# Substitutions in a minibinder against an outer membrane protein beta-barrel domain-containing protein

Target sequence: MKKILLTTTGLIALGMAPAMAADLAARPYTKAPAAAIAINNWTGFYIGAMGGYAQENASGVGSLSGGFAGGTVGYNWQTGALVLGLEADGAWADVGATVGVLGGLASVSDTIRSMGTVRGRIGYAFDQVLIYGTGGYAWADNRLTATALGVSISDSQFHSGWTVGAGVEVMFAPKWSVKAEYLYRSFESQNYFAGIIPPGIASGTLNLNSVQVGVNYHF

Starting binder sequence: DEEDEKELKKLLKNVKTAAENLIKAIDDYIKALGKGEEEIEKALYGVAKAIIHHMVRVVQVVQFLRRQ

The 68-residue binder lays its second helix, which carries every substitution below, across strands and loops of this outer membrane beta-barrel protein. The site is largely hydrophobic, with target strand residues Ala146, Ala148, Val151 and Ile153, the loop residue Leu149, and another loop bearing Ile197 and Ile201. Residues numbered above 68 are the target's, and the rest are the binder's unless stated otherwise. All structures and rankings here are computed predictions, not laboratory measurements.

## V47Y and R57D

The starting design serves as the parent. Its Val47 rests against target Leu149, while Arg57 touches Ile197 and hydrogen-bonds to the Pro198 backbone. With tyrosine and aspartate in their places, the candidate ranks lower. It cannot be placed reliably on the target. Aspartate cannot donate arginine's hydrogen bond, but either substitution could be responsible.

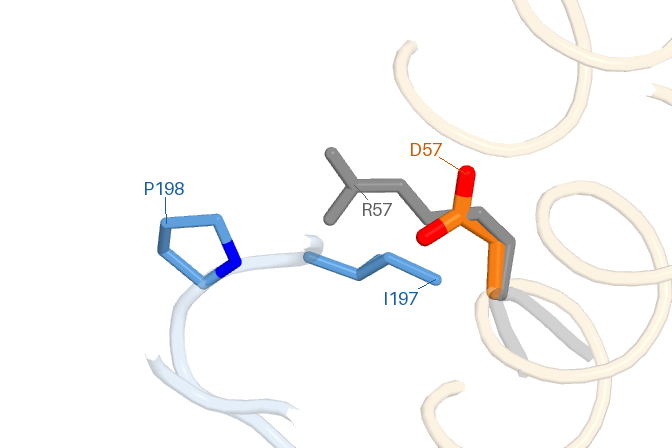
R57D overlaid on the parent's pose near target Ile197 and Pro198, with the old side chain gray, the new one orange and target residues blue. The close-ups each come from a single predicted structure, whose polar contacts are dashed; a bond that most other predictions lack is treated as absent in the text.

## I52F and H53I

Ile52 lies over target Ala146, Thr147, Ala148 and Ile153, and His53 meets Ile197. Changing them to phenylalanine and isoleucine lowers the rank and leaves the binding mode uncertain. A rigid ring may fit poorly against the strands, although its effect is not isolated.

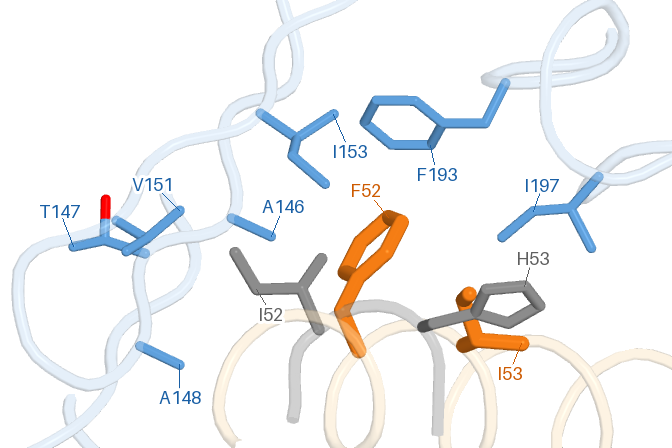
I52F and H53I among target Ala146, Ala148, Ile153 and Ile197.

## L44Y and V56L

Tyrosine replaces Leu44, which only grazes target Leu149, and leucine replaces Val56, which contacts Ile197. This candidate ranks higher and becomes the parent.

Tyr44 lies against Leu149 and hydrogen-bonds to its backbone. Leu56, longer than valine, reaches Phe193 and Ile201 as well as Ile197, while Met55 trades Val101 and Leu102 for Val108. Both the added hydrogen bond and the fuller hydrophobic packing plausibly contribute.

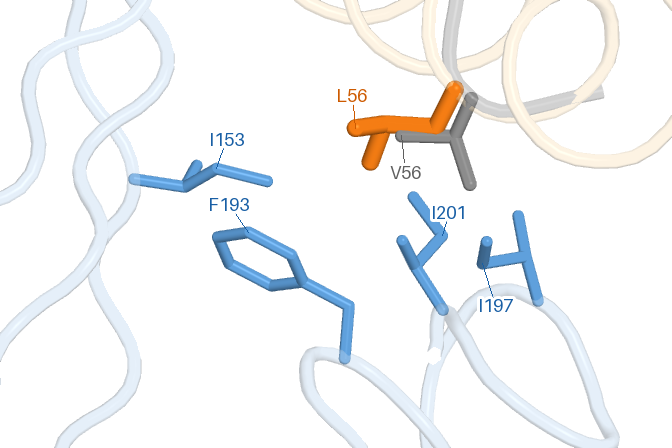
V56L with target Ile153, Phe193, Ile197 and Ile201.

## R57L and Q63I

Arg57 contacts target Ile197 and bonds to the Pro198 backbone, and Gln63 bonds to the Ala202 backbone. With leucine at 57 and isoleucine at 63, the design ranks far lower.

Leu57 keeps the Ile197 contact, but Ile63 only brushes Ala202 and Ser203. Both hydrogen bonds disappear, along with Gln60's bond to Gly200 and Val59's contact with Ile201. Despite its hydrophobic side chains, this loop appears to favor polar partners for its backbone.

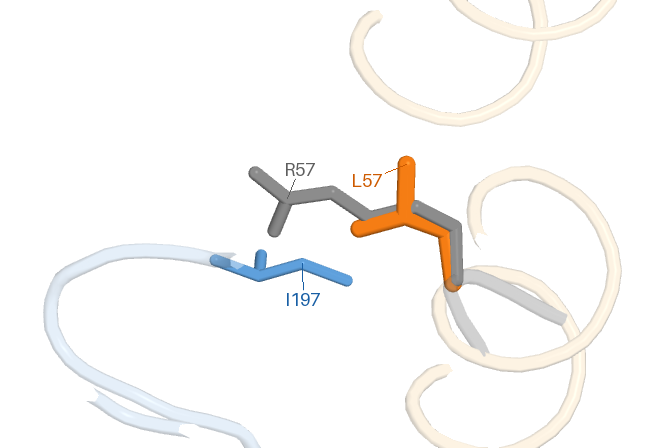
R57L beside target Ile197, with the parent overlaid on the candidate's pose.

## K49F

Lys49, which has no consistent contact with the target, becomes phenylalanine. The result ranks higher, and the substitution is carried forward. Phe49 covers target Val151 and Ile153, and Val47 picks up contact with Leu149. The ring probably helps by burying hydrophobic strand surface that lysine leaves unused.

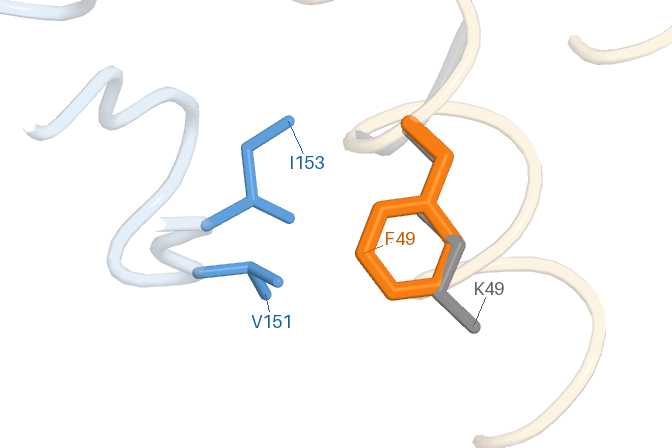
K49F with target Val151 and Ile153.

## R57Y and Q60N

Arg57 and Gln60 both touch target Ile197, and between them they bond to the backbone of Ile197, Pro198 and Gly200. A candidate with tyrosine and asparagine here ranks lower than the parent.

Tyr57 leans on Ile197 and Asn60 on Ile201, but neither makes those bonds, and Gln63 loses its bond to Ala202. Reduced hydrogen bonding to the loop is again a likely cost.

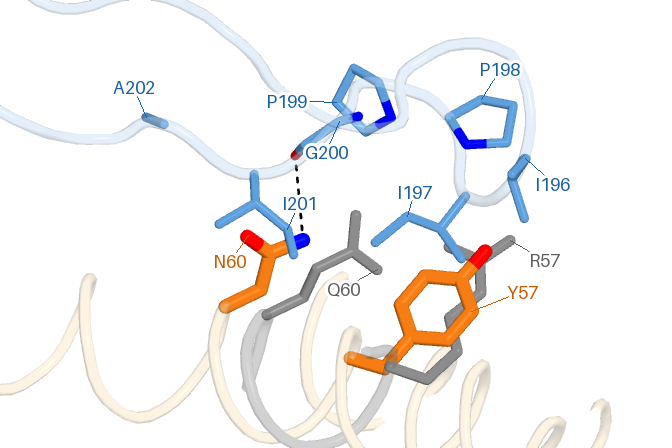
R57Y and Q60N along target residues Ile196 to Ala202.

## V47L and Q60N

Leucine replaces Val47, next to target Leu149, while asparagine again replaces Gln60, the partner of the Ile197 and Gly200 backbone. This pair ranks far lower.

Leu47 still meets Leu149, and Asn60 contacts Ile201 and bonds to the Ala202 backbone. Arg66 gains a salt bridge to target Glu56, but Leu56 and Arg57 leave Ile197, and the Pro198 bond is lost. The shorter amide may hold the loop less well, although neither Q60N candidate tests it alone.

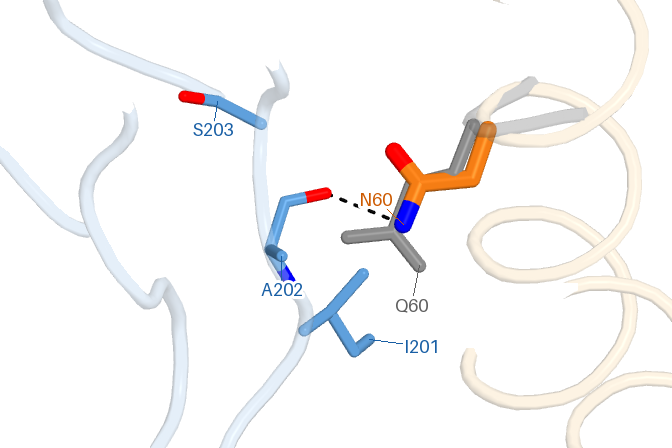
Q60N near target Ile201, Ala202 and Ser203, with the parent overlaid on the candidate's pose.

## F49Y

This substitution adds a hydroxyl to Phe49, the ring over target Val151 and Ile153. The rank is essentially unchanged, and the parent keeps phenylalanine. Tyr49 covers the same residues, suggesting that the ring supplies the useful contact.

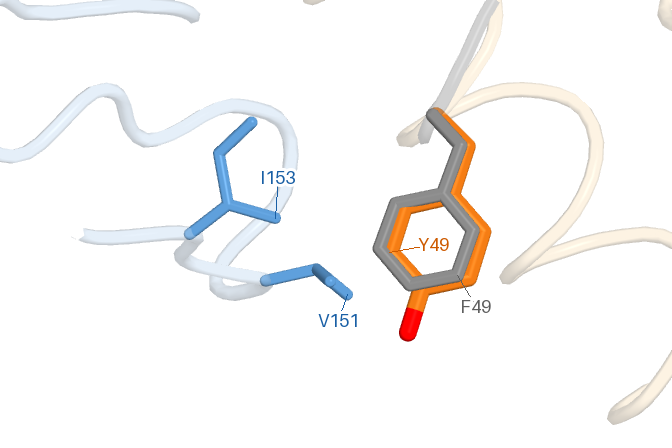
F49Y with target Val151 and Ile153.

## Q63R

Arginine takes the place of Gln63, which bonds to the target Ala202 backbone. The candidate ranks about level with the parent and is not retained. In a shifted pose, Arg63 forms a salt bridge with Asp110, and Phe49 reaches Ile197 as Leu56 and Arg57 leave it. The gains and losses may roughly cancel.

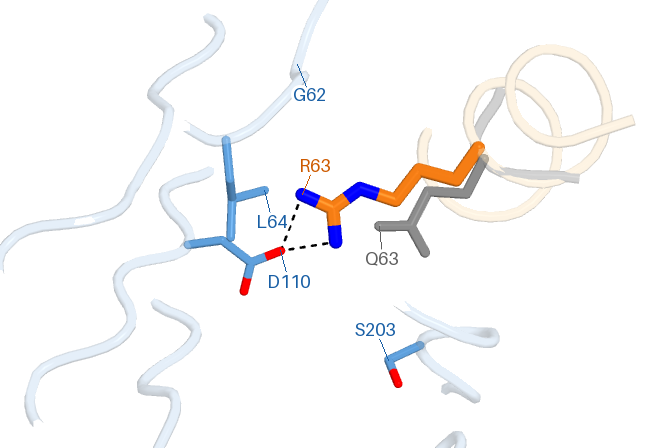
Q63R near target Gly62, Leu64, Asp110 and Ser203, with the parent overlaid on the candidate's pose.

## H53N and L56E

His53 touches target Ile197, and Leu56 sits among Phe193, Ile197 and Ile201. Asparagine at 53 with glutamate at 56 ranks far lower, and no dependable pose emerges. Burying a carboxylate among hydrophobic side chains is a likely penalty, though H53N may add to it.

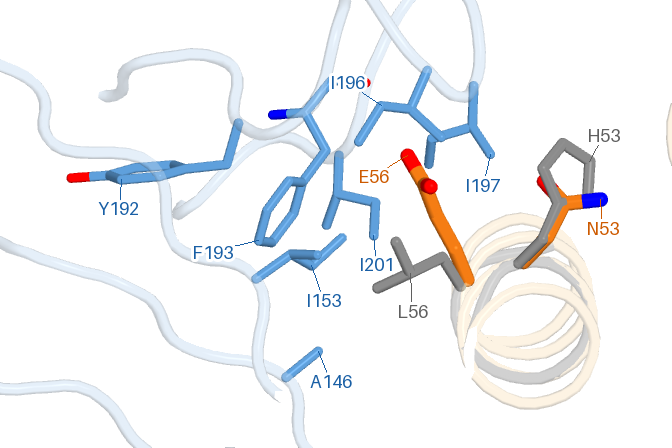
H53N and L56E overlaid on the parent's pose near target Phe193, Ile197 and Ile201.

## A48E and I52W

Glutamate replaces Ala48, which nestles against target Leu149 and Val151, and tryptophan replaces Ile52, which covers Ala146 to Ala148 and Ile153. The design ranks far lower, with no reliable placement. Both side chains grow and one gains a charge, so crowding or charge burial could explain the drop.

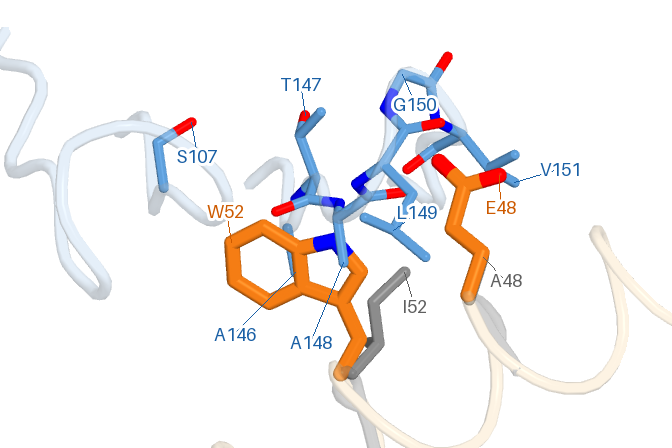
A48E and I52W overlaid on the parent's pose near target residues Ala146 to Val151.

## H53T

His53, in contact with target Ile197, becomes threonine. The rank hardly moves, and the parent stands. Thr53 only skims Ile196 and Ile197, while Phe49 gains Ile196. Histidine's contact therefore seems modest in value or easily compensated.

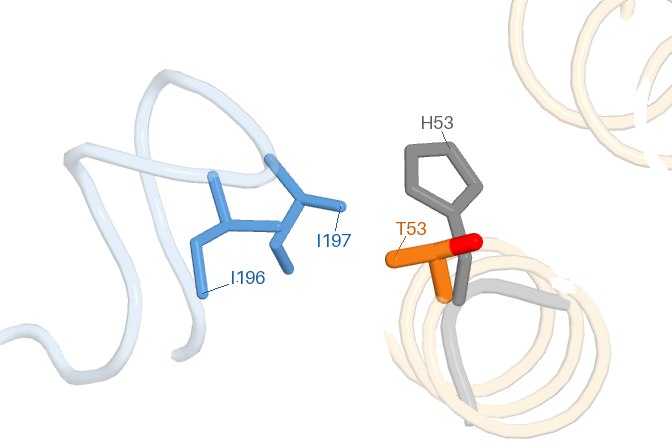
H53T with target Ile196 and Ile197.

## M55K and Q63R

Met55 lies on target Ala106 and Val108, and Gln63 bonds to the Ala202 backbone. Introducing lysine and arginine gives a far lower rank.

The pose shifts, with Lys55 against Val101 and Val108 and Arg63 paired with Asp110. Arg57 loses both Ile197 and its Pro198 bond. Because Q63R alone is about neutral in the same parent, M55K is the likely cause, presumably by bringing charge onto a nonpolar patch.

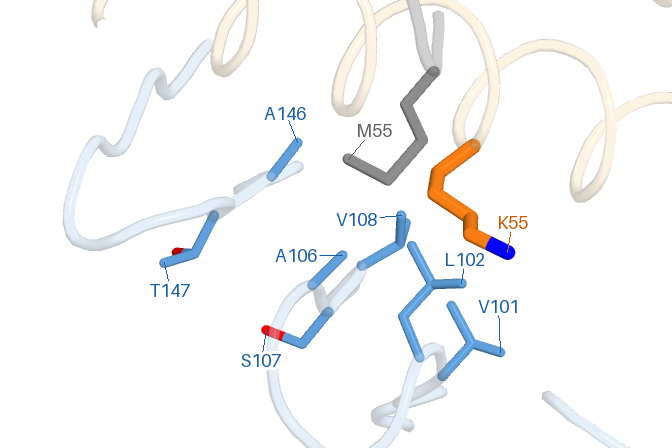
M55K among target Val101, Leu102, Ala106 and Val108.

## Y44K and L56V

Tyr44 touches target Leu149 and bonds to its backbone, while Leu56 spans Phe193, Ile197 and Ile201. With lysine at 44 and valine back at 56, the candidate ranks lower. Lys44 scarcely reaches Leu149, and Val56 retains only Ile197. This supports the value of the Tyr44 and Leu56 pair without separating their contributions.

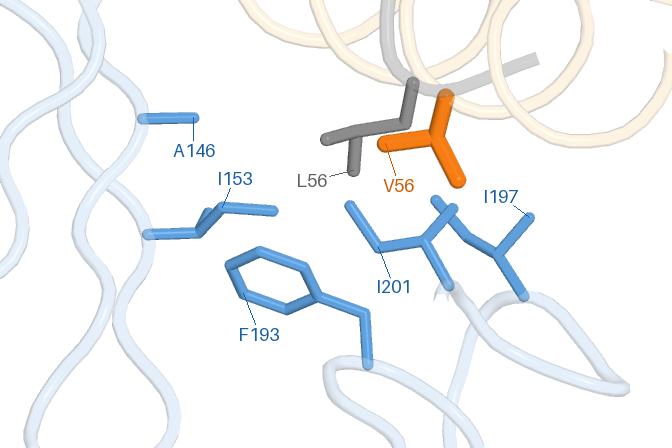
L56V with target Phe193, Ile197 and Ile201.

## H53I and V59Y

Isoleucine replaces His53, beside target Ile197, and tyrosine replaces Val59, beside Ile201. The combination ranks higher and becomes the parent.

Ile53 keeps the Ile197 contact, while Tyr59 lies against Val108 and Asp110 and hydrogen-bonds to the latter. The pose shifts, so that Leu56 leaves Ile197 and gains Leu144 and Ala146, and Ile52 adds Val151. Tyrosine plausibly suits this mixed surface, offering both a ring and a hydroxyl, but neither substitution is tested alone. The tolerance of Ile53 here also hints that Phe52 is the liability in their earlier pairing.

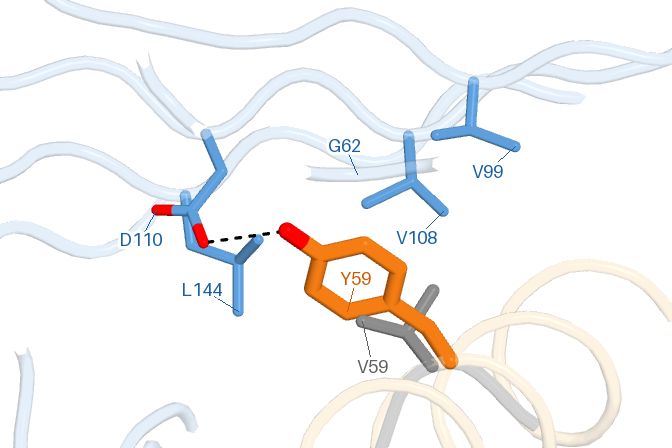
V59Y near target Val108, Asp110 and Leu144, with the previous parent overlaid on the candidate's pose.

## L56S

Leu56 now contacts target Val108, Leu144, Ala146, Phe193 and Ile201. Serine in its place ranks lower. Ser56 reaches only Ile201, so the small polar side chain probably leaves this hydrophobic space underfilled.

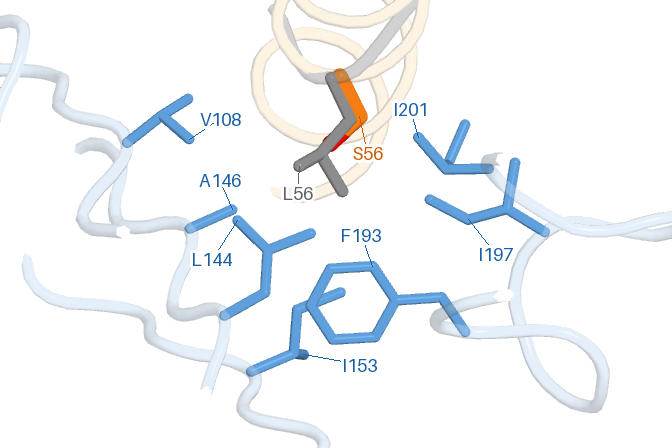
L56S among target Val108, Leu144, Ala146, Phe193 and Ile201.

## M55F and Q63Y

In this parent, Met55 runs along target Ala106, Ser107 and Val108, and Gln63 bonds to the backbone of target Gly62. The candidate with phenylalanine and tyrosine ranks lower.

Phe55 touches Val101 and Ala106. Tyr63 bonds to Asp110 and also contacts Ile201 and Ser203. However, Leu56 loses Leu144, and Arg57 loses its backbone bonds to Pro198 and Gly200. These losses may outweigh the new contacts.

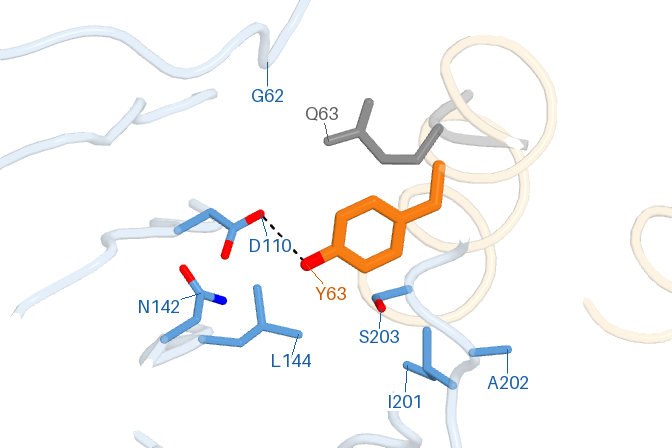
Q63Y with target Gly62, Asp110, Ile201 and Ser203.

## L44Y, K49F, H53I, V56L and V59Y together

The best design carries these substitutions. It ranks far higher than the start, and its interface is predicted with confidence.

Final binder sequence: DEEDEKELKKLLKNVKTAAENLIKAIDDYIKALGKGEEEIEKAYYGVAFAIIIHMLRVYQVVQFLRRQ

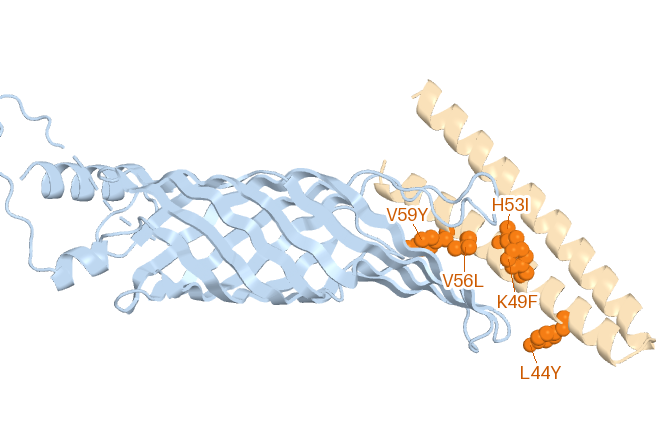
The final complex, with the target pale blue, the binder pale orange and side chains that differ from the start as orange spheres.

The predictions favor a hydrophobic helical face fitted closely to the target's strands. Small Ala48 and aliphatic Ile51 and Ile52 cover the region around Ala148, Met55 follows Ala106 to Val108, and Leu56 fills the space between the strands and Phe193 and Ile201. Tyr44 and Tyr45 meet Leu149 and Val151. An aromatic ring is preferred to lysine at 49, although Phe49 has no steady contact in the final pose, and position 53 accepts several side chains.

Around this face, the favored designs supply hydrogen-bond donors with sufficient reach: Tyr44 for the Leu149 backbone, Arg57 for the Pro198 and Gly200 backbone, and Tyr59 for Asp110. Gln60 ends up against Ile201, Gln63 bonds to target Gly62, and Arg66 and Arg67 form salt bridges with target Glu56.

The clearest things to avoid are a small polar residue at 56 and lysine at 55. Paired substitutions also argue, less directly, against acidic residues at 48 or 56, aromatic bulk at 52, shortening Gln60 and replacing Arg57.